Side-chain replacements in a minibinder against the UPF0311 protein KKE02_02990

The target was the UPF0311 protein KKE02_02990 from Alphaproteobacteria, possibly a single domain of it, and the binder was a helical miniprotein of 72 residues. All structures and effects described here came from computation, and none was measured in an experiment.

Target sequence: MTTETTPFLIFECSIGKPVSLGDAGQGARRMIPITGGTFTGEIAGRILGDGADWQFVLPDGTIELSAHYILETEDGARIEVNSDGLRAGAPEVLEALARGESLSPDQYYFRTAMRFRTGAAKYAHLNRQLYVARGARAPAGVRLEVFRVL

Starting design: SKGKERRLKFIRDNKEIVIEQAVKYNNGEYDISMDIIEMILMDFGIDVDDSLSDEEKKEELEKQIDELLEEQ

This is the structural model for those sequences.
Amino acid sequence: MTTETTPFLIFECSIGKPVSLGDAGQGARRMIPITGGTFTGEIAGRILGDGADWQFVLPDGTIELSAHYILETEDGARIEVNSDGLRAGAPEVLEALARGESLSPDQYYFRTAMRFRTGAAKYAHLNRQLYVARGARAPAGVRLEVFRVL
Amino acid sequence: SKGKERRLKFIRDNKEIVIEQAVKYNNGEYDISMDIIEMILMDFGIDVDDSLSDEEKKEELEKQIDELLEEQ
């Protein structure tokens, strides 16, 4: 099983301040608003600002991610995204990020499994395919490189 | 816990950065580099009044951090 070597899509996702729900026994529960953004690649368009990423922040700094949001293509089709994953790094790497050091995305682990759903006939092939994404920090948000699982 | 002890060490070694980032976080700024800052604020109950000026927020945060570090 392999993935494509070139991204199918690239997301530039805008996010807002976390909404903390406190410690839920397994870790801190929080919601990250998804406030907008753009995507490019084989399809292009914008990320709608109605979504959220529901997270657990574990005591060692590992973050369990569960995002649900909508894309709108340039030709007006709408695509639902479900994305589950992990963000993790060695404590010293996470501390370096907090100090403002410039790190390669390869120095931490930010990976998601991604599914699409749409009723638009032009994009119906998305309903029958699985994707993975590699994430990175970006100004005011995150960058996701989305790869088709072959 | 080991996570709390490590975050105390981070505060001790990076006090000014923690204060600056906490002010930004309190003002509504966030990116994923700030996750440790958020953990620190939650772990130790550190908070400031949103209506304060940035300088007043820095002074209050430094006071709370100094008290925290003395208790250890």
């Amino acid at each position: 099983m392999t993935t494509e070597t070139t991204p199918f899509l690239i997301f530039e996702c805008s996010i807002g301040k976390p909404v903390s729900l406190g410690d839920a026994g397994q870790g801190a529960r929080r919601m990250i608003p998804i406030t907008g953004g753009t995507f490019t690649g084989e399809i292009a368009g914008r990320i709608l600002g109605d979504g959220a990423d529901w997270q657990f922040v574990l005591p060692d700094g590992t973050i369990e991610l569960s995002a649900h949001y909508i894309l709108e293509t340039e030709d007006g089709a709408r695509i639902e995204v479900n994305s589950d994953g992990l963000r993790a790094g060695a404590p010293e790497v996470l501390e370096a990020l907090a100090r403002g050091e410039s790190l390669s995305p390869d120095q931490y682990y930010f990976r998601t499994a991604m599914r699409f759903r749409t009723g638009a006939a032009k994009y119906a092939h998305l309903n029958r395919q699985l994707y993975v994404a590699r994430g990175a920090r970006a100004p005011a948000g995150v960058r996701l490189e989305v790869f088709r699982v072959l | 816990s080991k996570g709390k002890e490590r975050r105390l060490k981070f505060i001790r070694d990076n006090k000014e950065i923690v204060i600056e980032q906490a002010v930004k976080y309190n003002n509504g700024e966030y990116d994923i580099s700030m996750d440790i800052i958020e953990m620190i604020l939650m772990d130790f109950g550190i908070d400031v009044d949103d209506s304060l000026s940035d300088e007043e927020k820095k002074e209050e945060l430094e006071k709370q951090i100094d008290e925290l570090l003395e208790e250890q």

In the starting model, the binder's R6, F10, N14 and I17 lay along the target helix spanning P91 to R99. Its Y25 and Y30 together covered the target's I15, K17 and P18, while its loop residues D31, I32 and S33 met the target's R137. From binder helix 3, D35 and E38 formed salt bridges to target arginines, I36 touched the target helix, and M39 rested on the target's V57 and G61. Each mutant was made from, and compared with, the best design so far, called the parent sequence.

1. Y30F removed the hydroxyl from a binder loop tyrosine that packed on the target's I15 and P18 and hydrogen-bonded to its R30. Predicted affinity rose, and the mutant became the parent sequence. Phenylalanine kept the packing without the bond, and the binder's R7 gained a hydrogen bond to the backbone of target P59. The ring apparently mattered more than its hydroxyl on this nonpolar patch.

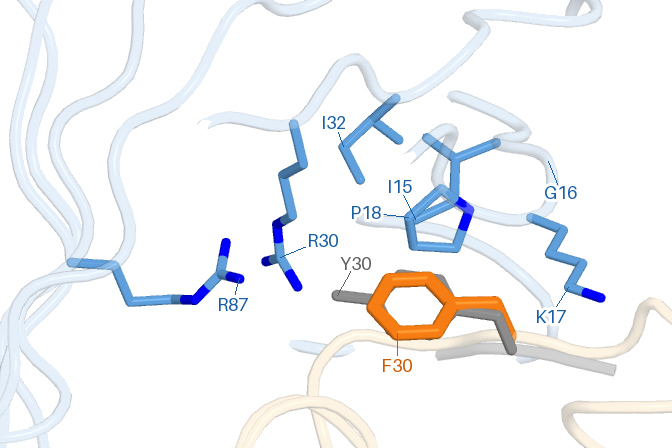
Y30F near target I15, P18 and R30, with the old side chain in gray, the new one in orange and target residues in blue. These views use one predicted model apiece and draw its polar contacts as dashes; the text goes by what most predictions agree on, which may be fewer bonds.

2. N26W replaced a helix 2 asparagine that only grazed the target's K17. Predicted affinity was essentially unchanged, so the parent sequence stayed. Tryptophan made equally little contact, suggesting that its large ring found nothing to settle against.

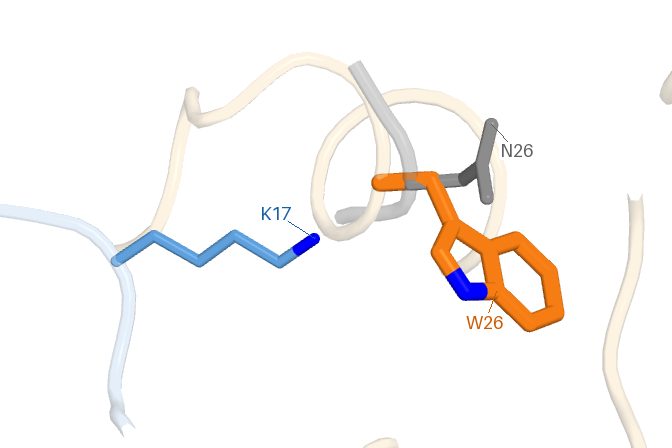
N26W beside target K17.

3. I17V shortened a helix 2 residue that leaned on the target's R99. The modelled interface neither improved nor deteriorated, and valine was not adopted. It only brushed target A98 and R99, so the original packing probably contributed little.

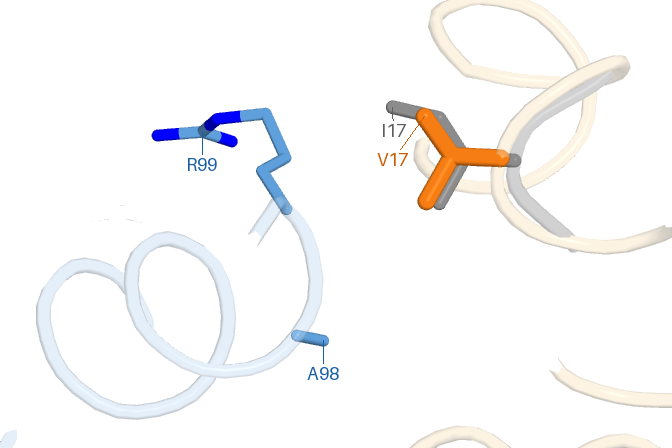
I17V with target A98 and R99.

4. F30E put a carboxylate in place of the binder ring lying on target I15 and P18. Predicted affinity fell steeply. Glutamate still touched both residues, reached the target's I32 and formed salt bridges with its R30 and R87, although binder Y25 lost its packing on target K17. The new ion pairs probably could not repay the cost of losing the ring and stripping water from a charge on a nonpolar surface.

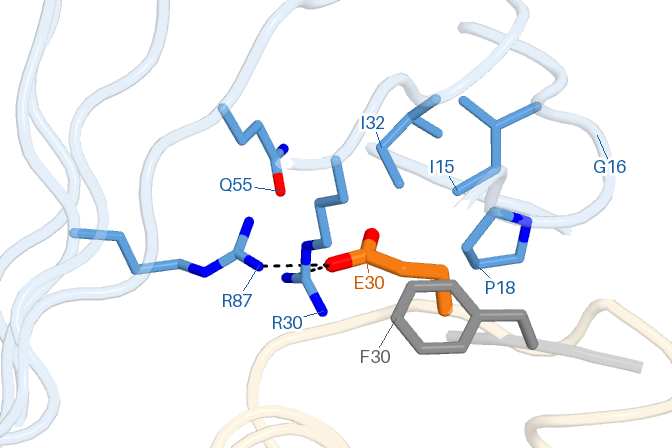
F30E among target I15, P18, R30, I32 and R87.

5. F10Q and M42L were made together. In helix 1, F10 had rested on target E95, A98 and R99, whereas M42 in helix 3 scarcely reached target S20. The pair was predicted to destabilize the complex severely, and no reliable binding arrangement emerged. Losing the well-packed ring seemed the likelier cause, but the two effects were not separated.

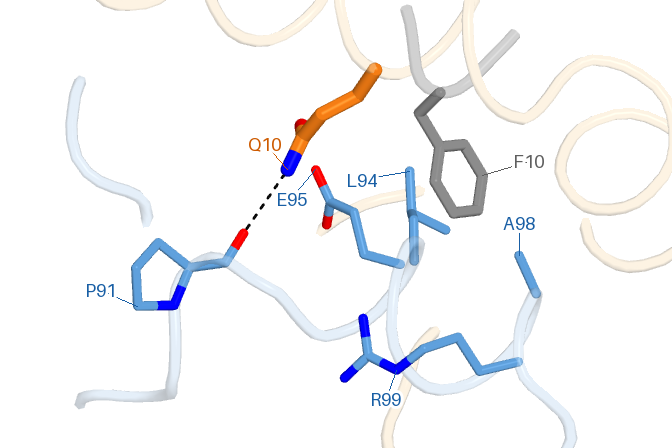
F10Q alongside target E95, A98 and R99.

6. E38Y replaced a helix 3 glutamate that packed on the target's P18 and R30 and formed a salt bridge with that arginine. The modelled interface improved, and Y38 was carried forward. Tyrosine lay against target K17 and P18, while the binder's F30 gained contact with target G16 and K17. Broader coverage of this target loop plausibly outweighed the lost salt bridge.

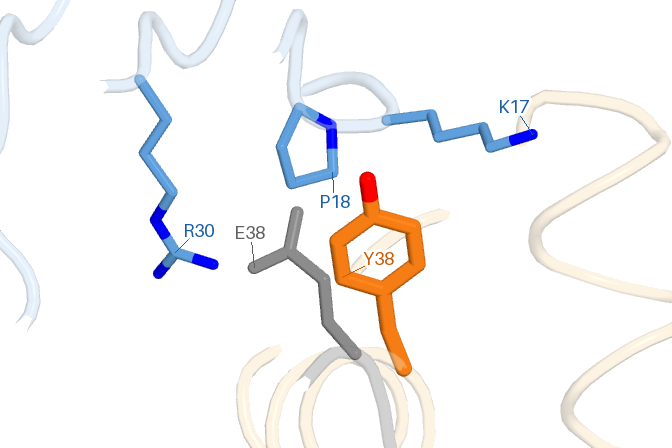
E38Y with target K17, P18 and R30.

7. Y25I and K63R changed a helix 2 tyrosine that packed on target K17 and a helix 4 lysine with no lasting target contact. Predicted affinity decreased. Isoleucine hardly reached K17, and binder F30 lost its contacts with target G16 and K17 and a backbone hydrogen bond to target G141. The new arginine made no steady contact either, which pointed suspicion toward Y25I.

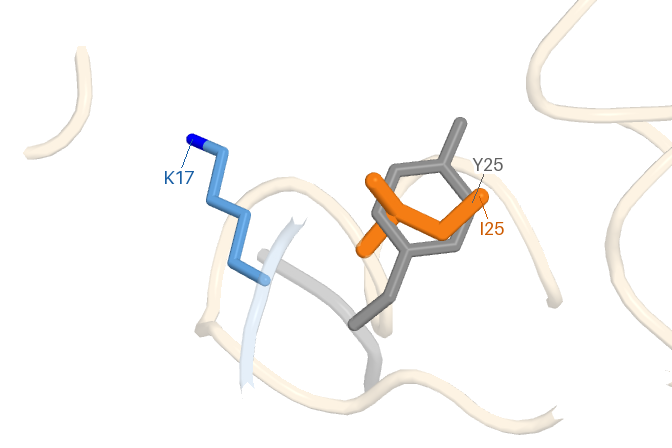
Y25I next to target K17.

8. M42F introduced a ring at a helix 3 position that had no persistent contact in the current parent sequence. Predicted affinity held about level, and methionine was retained. Phenylalanine did pack on target S20, but a small polar residue presumably offered it little nonpolar surface to bury.

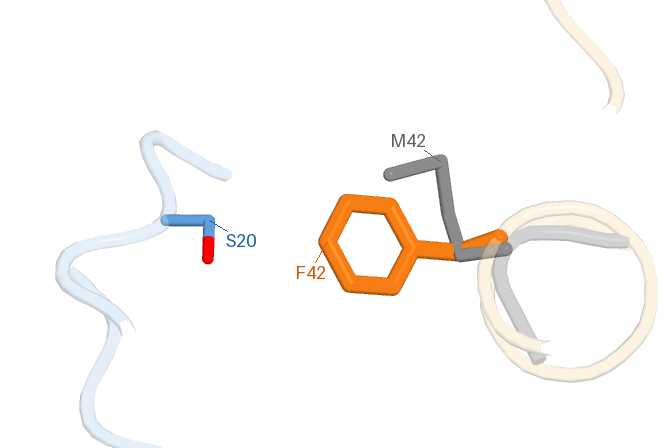
M42F beside target S20.

9. F10L was combined with S33T. The binder's F10 sat on target E95, A98 and R99, while its S33 packed on target R137 and hydrogen-bonded to both that residue and the backbone of target L97. The modelled interface deteriorated sharply, leaving the binder's placement uncertain. Leucine may have covered the helix poorly, or threonine's extra methyl may have crowded the serine site.

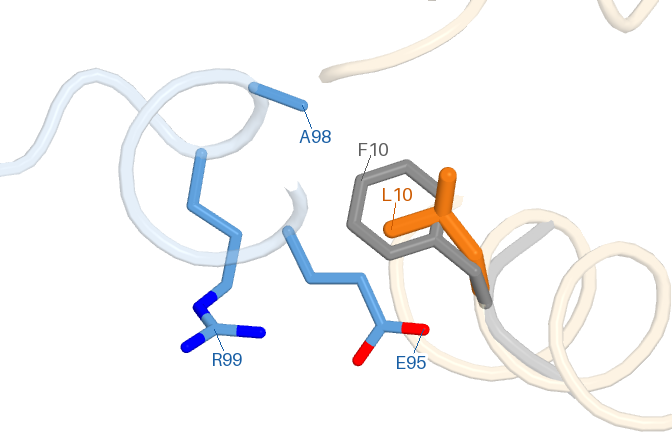
F10L laid onto the earlier design's pose, with target E95, A98 and R99.

10. Y25I was next made alone, again removing the binder ring that rested on target K17. Predicted affinity fell. As in mutant 7, isoleucine made only glancing contact, and binder F30 drew away from target G16 and K17. This replacement was therefore harmful without K63R, probably because a short, branched side chain could not lie along the lysine as a flat ring did.

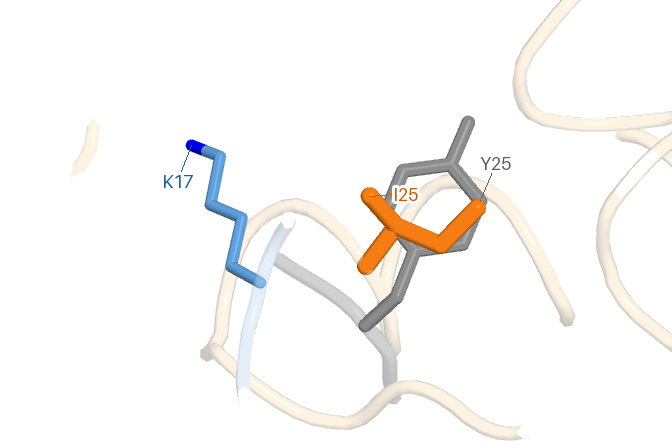
Y25I with target K17.

11. N14A and I36Y were introduced together. The binder's loop residue N14 had touched target R99, and I36 in helix 3 had packed on target L94, L97 and A98. The pair was predicted to stabilize the complex, and both entered the parent sequence. Alanine made no steady contact, while tyrosine packed on target L94 and E95 and hydrogen-bonded to E95. Binder N26 also gained a backbone hydrogen bond with target K17. The tyrosine's mix of packing and polar contact offered a plausible explanation, though neither replacement was tested alone.

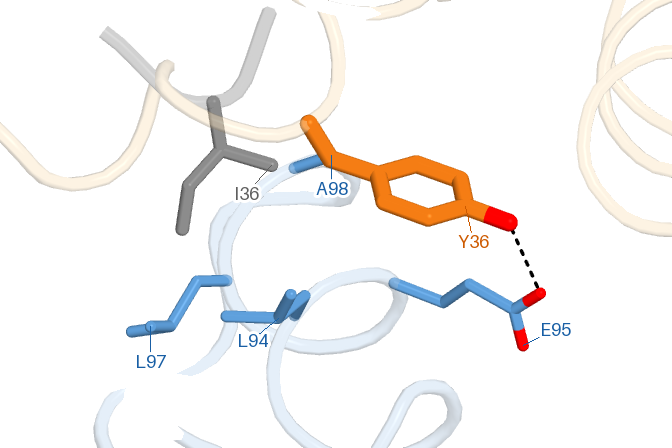
I36Y against target L94, E95, L97 and A98.

12. Y36V exchanged that tyrosine, with its packing on target L94 and E95 and its bond to E95, for a small branched residue. Predicted affinity decreased drastically, and the binder could not be placed with confidence. Since isoleucine had served here earlier, valine may simply have been too short to fill the space against the target helix.

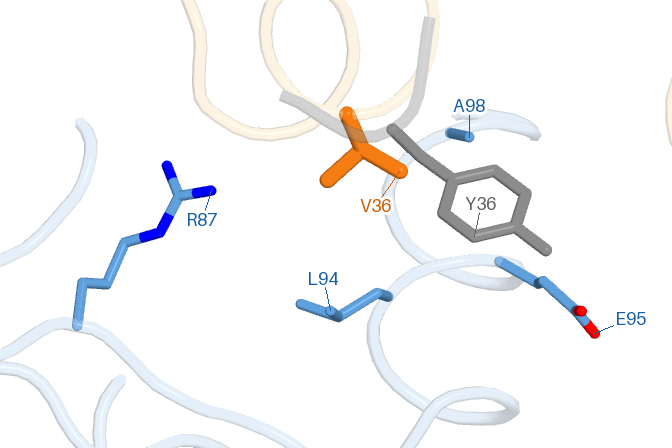
Y36V near target R87, L94, E95 and A98.

13. R6Q was paired with Y25W. The binder's R6, in helix 1, had packed on target P91 and formed a salt bridge with target E95, while its Y25 covered target K17 and P18. The modelled interface deteriorated greatly. Tryptophan kept both of tyrosine's contacts, but glutamine barely reached P91 and E95, and binder I32 lost contact with target V142. The missing salt bridge was the more evident suspect, although the bulkier ring could have contributed.

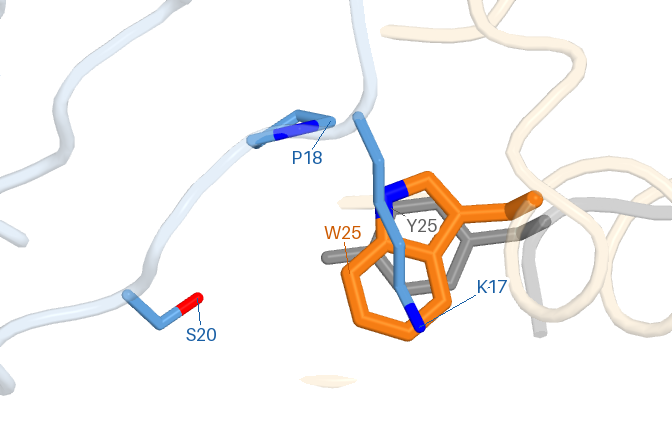
Y25W with target K17, P18 and S20.

14. R6A and S33R removed the binder arginine that met target P91 and E95 and placed another at the loop position touching target L97 and R137. Predicted affinity fell a long way, and no dependable model of the complex resulted. Alanine could not form the salt bridge, and a long cation beside target R137 risked both crowding and repulsion, so either could have been responsible.

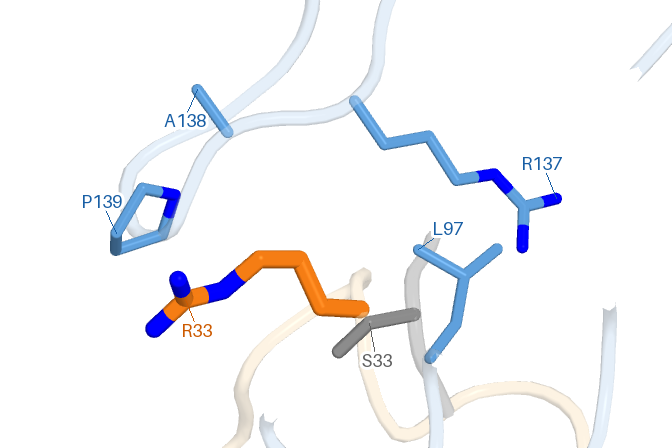
S33R near target L97, R137, A138 and P139.

15. F10A and Y38F trimmed two aromatic binder residues. F10 lay on target E95, A98 and R99, while Y38 by now packed on target R30 and V57 and hydrogen-bonded to target S20. Together they were predicted to destabilize the complex strongly, and the binding geometry became uncertain. Deleting a whole ring looked more damaging than deleting a hydroxyl, but the bond to S20 may also have mattered.

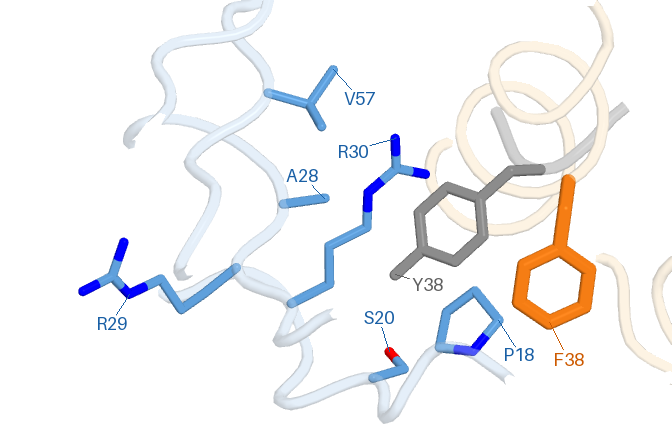
Y38F among target P18, S20, R30 and V57.

16. F10Y added a hydroxyl to the binder ring on target E95, A98 and R99, and N26Q lengthened the residue that had a backbone hydrogen bond with target K17. Predicted affinity decreased greatly, with no trustworthy pose to inspect. The known contacts did not explain so large a response to two conservative changes. Still, every mutant that altered F10 had fared very poorly, albeit always with a second replacement.

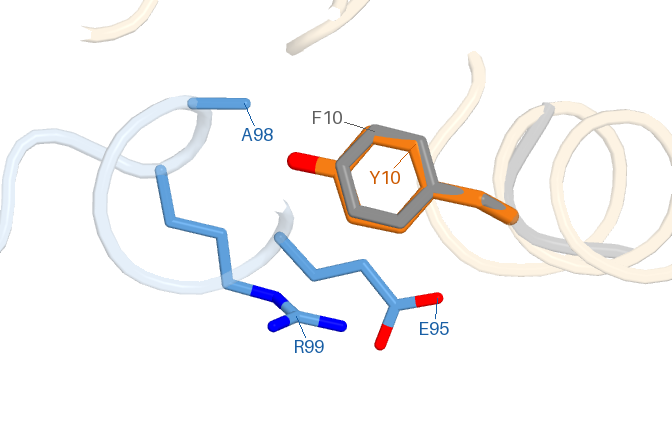
F10Y laid onto the earlier design's pose, with target E95, A98 and R99.

17. I32T and Y36W altered the binder isoleucine nestled among target R87, F110, R137 and V142, and the tyrosine that lay on target L94 and bonded to target E95. The modelled interface deteriorated severely, and the binder had no well-defined position. Threonine may have been too polar for its pocket, or tryptophan too large for the tyrosine's site.

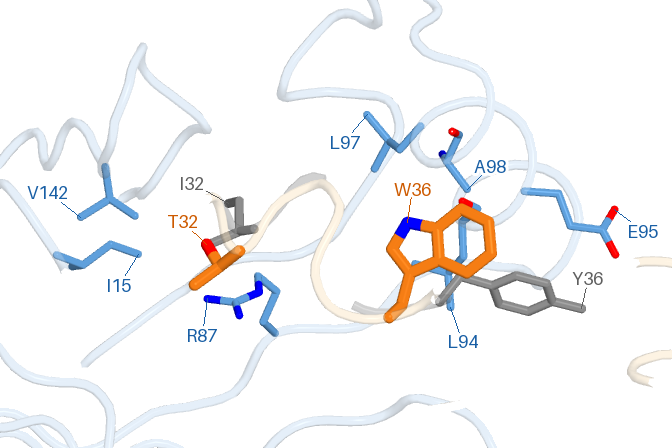
I32T and Y36W laid onto the earlier design's pose, with target R87, L94, E95 and V142.

18. F30L and D35G replaced the binder ring on target I15 and P18 and a helix 3 aspartate that touched target I63 and formed salt bridges with target R30 and R87. Predicted affinity fell sharply, and no convincing complex was obtained. Glycine removed the partner of two arginines and may have loosened the helix, while leucine gave up the flat ring. Their shares of the loss remained unknown.

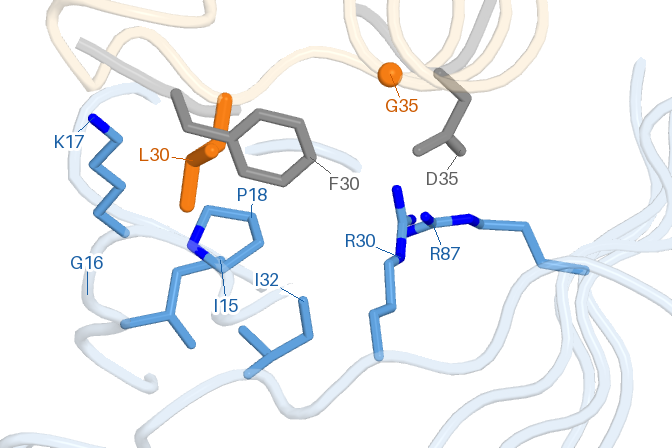
F30L near target I15, P18, R30 and R87.

The best design overall was mutant 11, which carried N14A, Y30F, I36Y and E38Y. Its predicted affinity was far higher than that of the starting design, and its interface was modelled with confidence.

Final design: SKGKERRLKFIRDAKEIVIEQAVKYNNGEFDISMDYIYMILMDFGIDVDDSLSDEEKKEELEKQIDELLEEQ

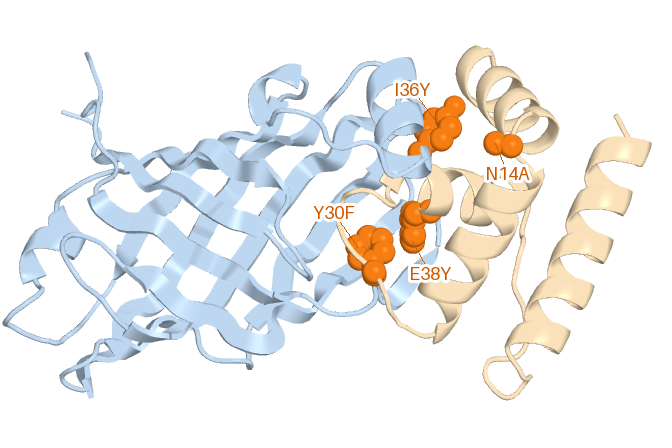
The whole final complex, with the target in pale blue, the binder in pale orange and side chains that differ from the start as orange spheres.

For this target, the predictions favored aromatic side chains around its I15 to S20 stretch: tyrosine at binder position 25, phenylalanine at 30 and tyrosine at 38. Against the target helix, they favored a tyrosine at binder position 36 that could both pack on L94 and bond to E95, a gain seen only together with N14A.

On less direct evidence from paired replacements, they also favored keeping the binder's F10 on the target helix, R6 opposite target E95, a nonpolar I32 against target F110 and V142, a small S33 beside target R137, and an acidic D35 between target R30 and R87. Binder positions 17, 26 and 42 each tolerated a single replacement without predicted benefit. The clearest things to avoid were a short branched residue at binder position 25, valine at 36, and glutamate at 30, even though that glutamate formed salt bridges.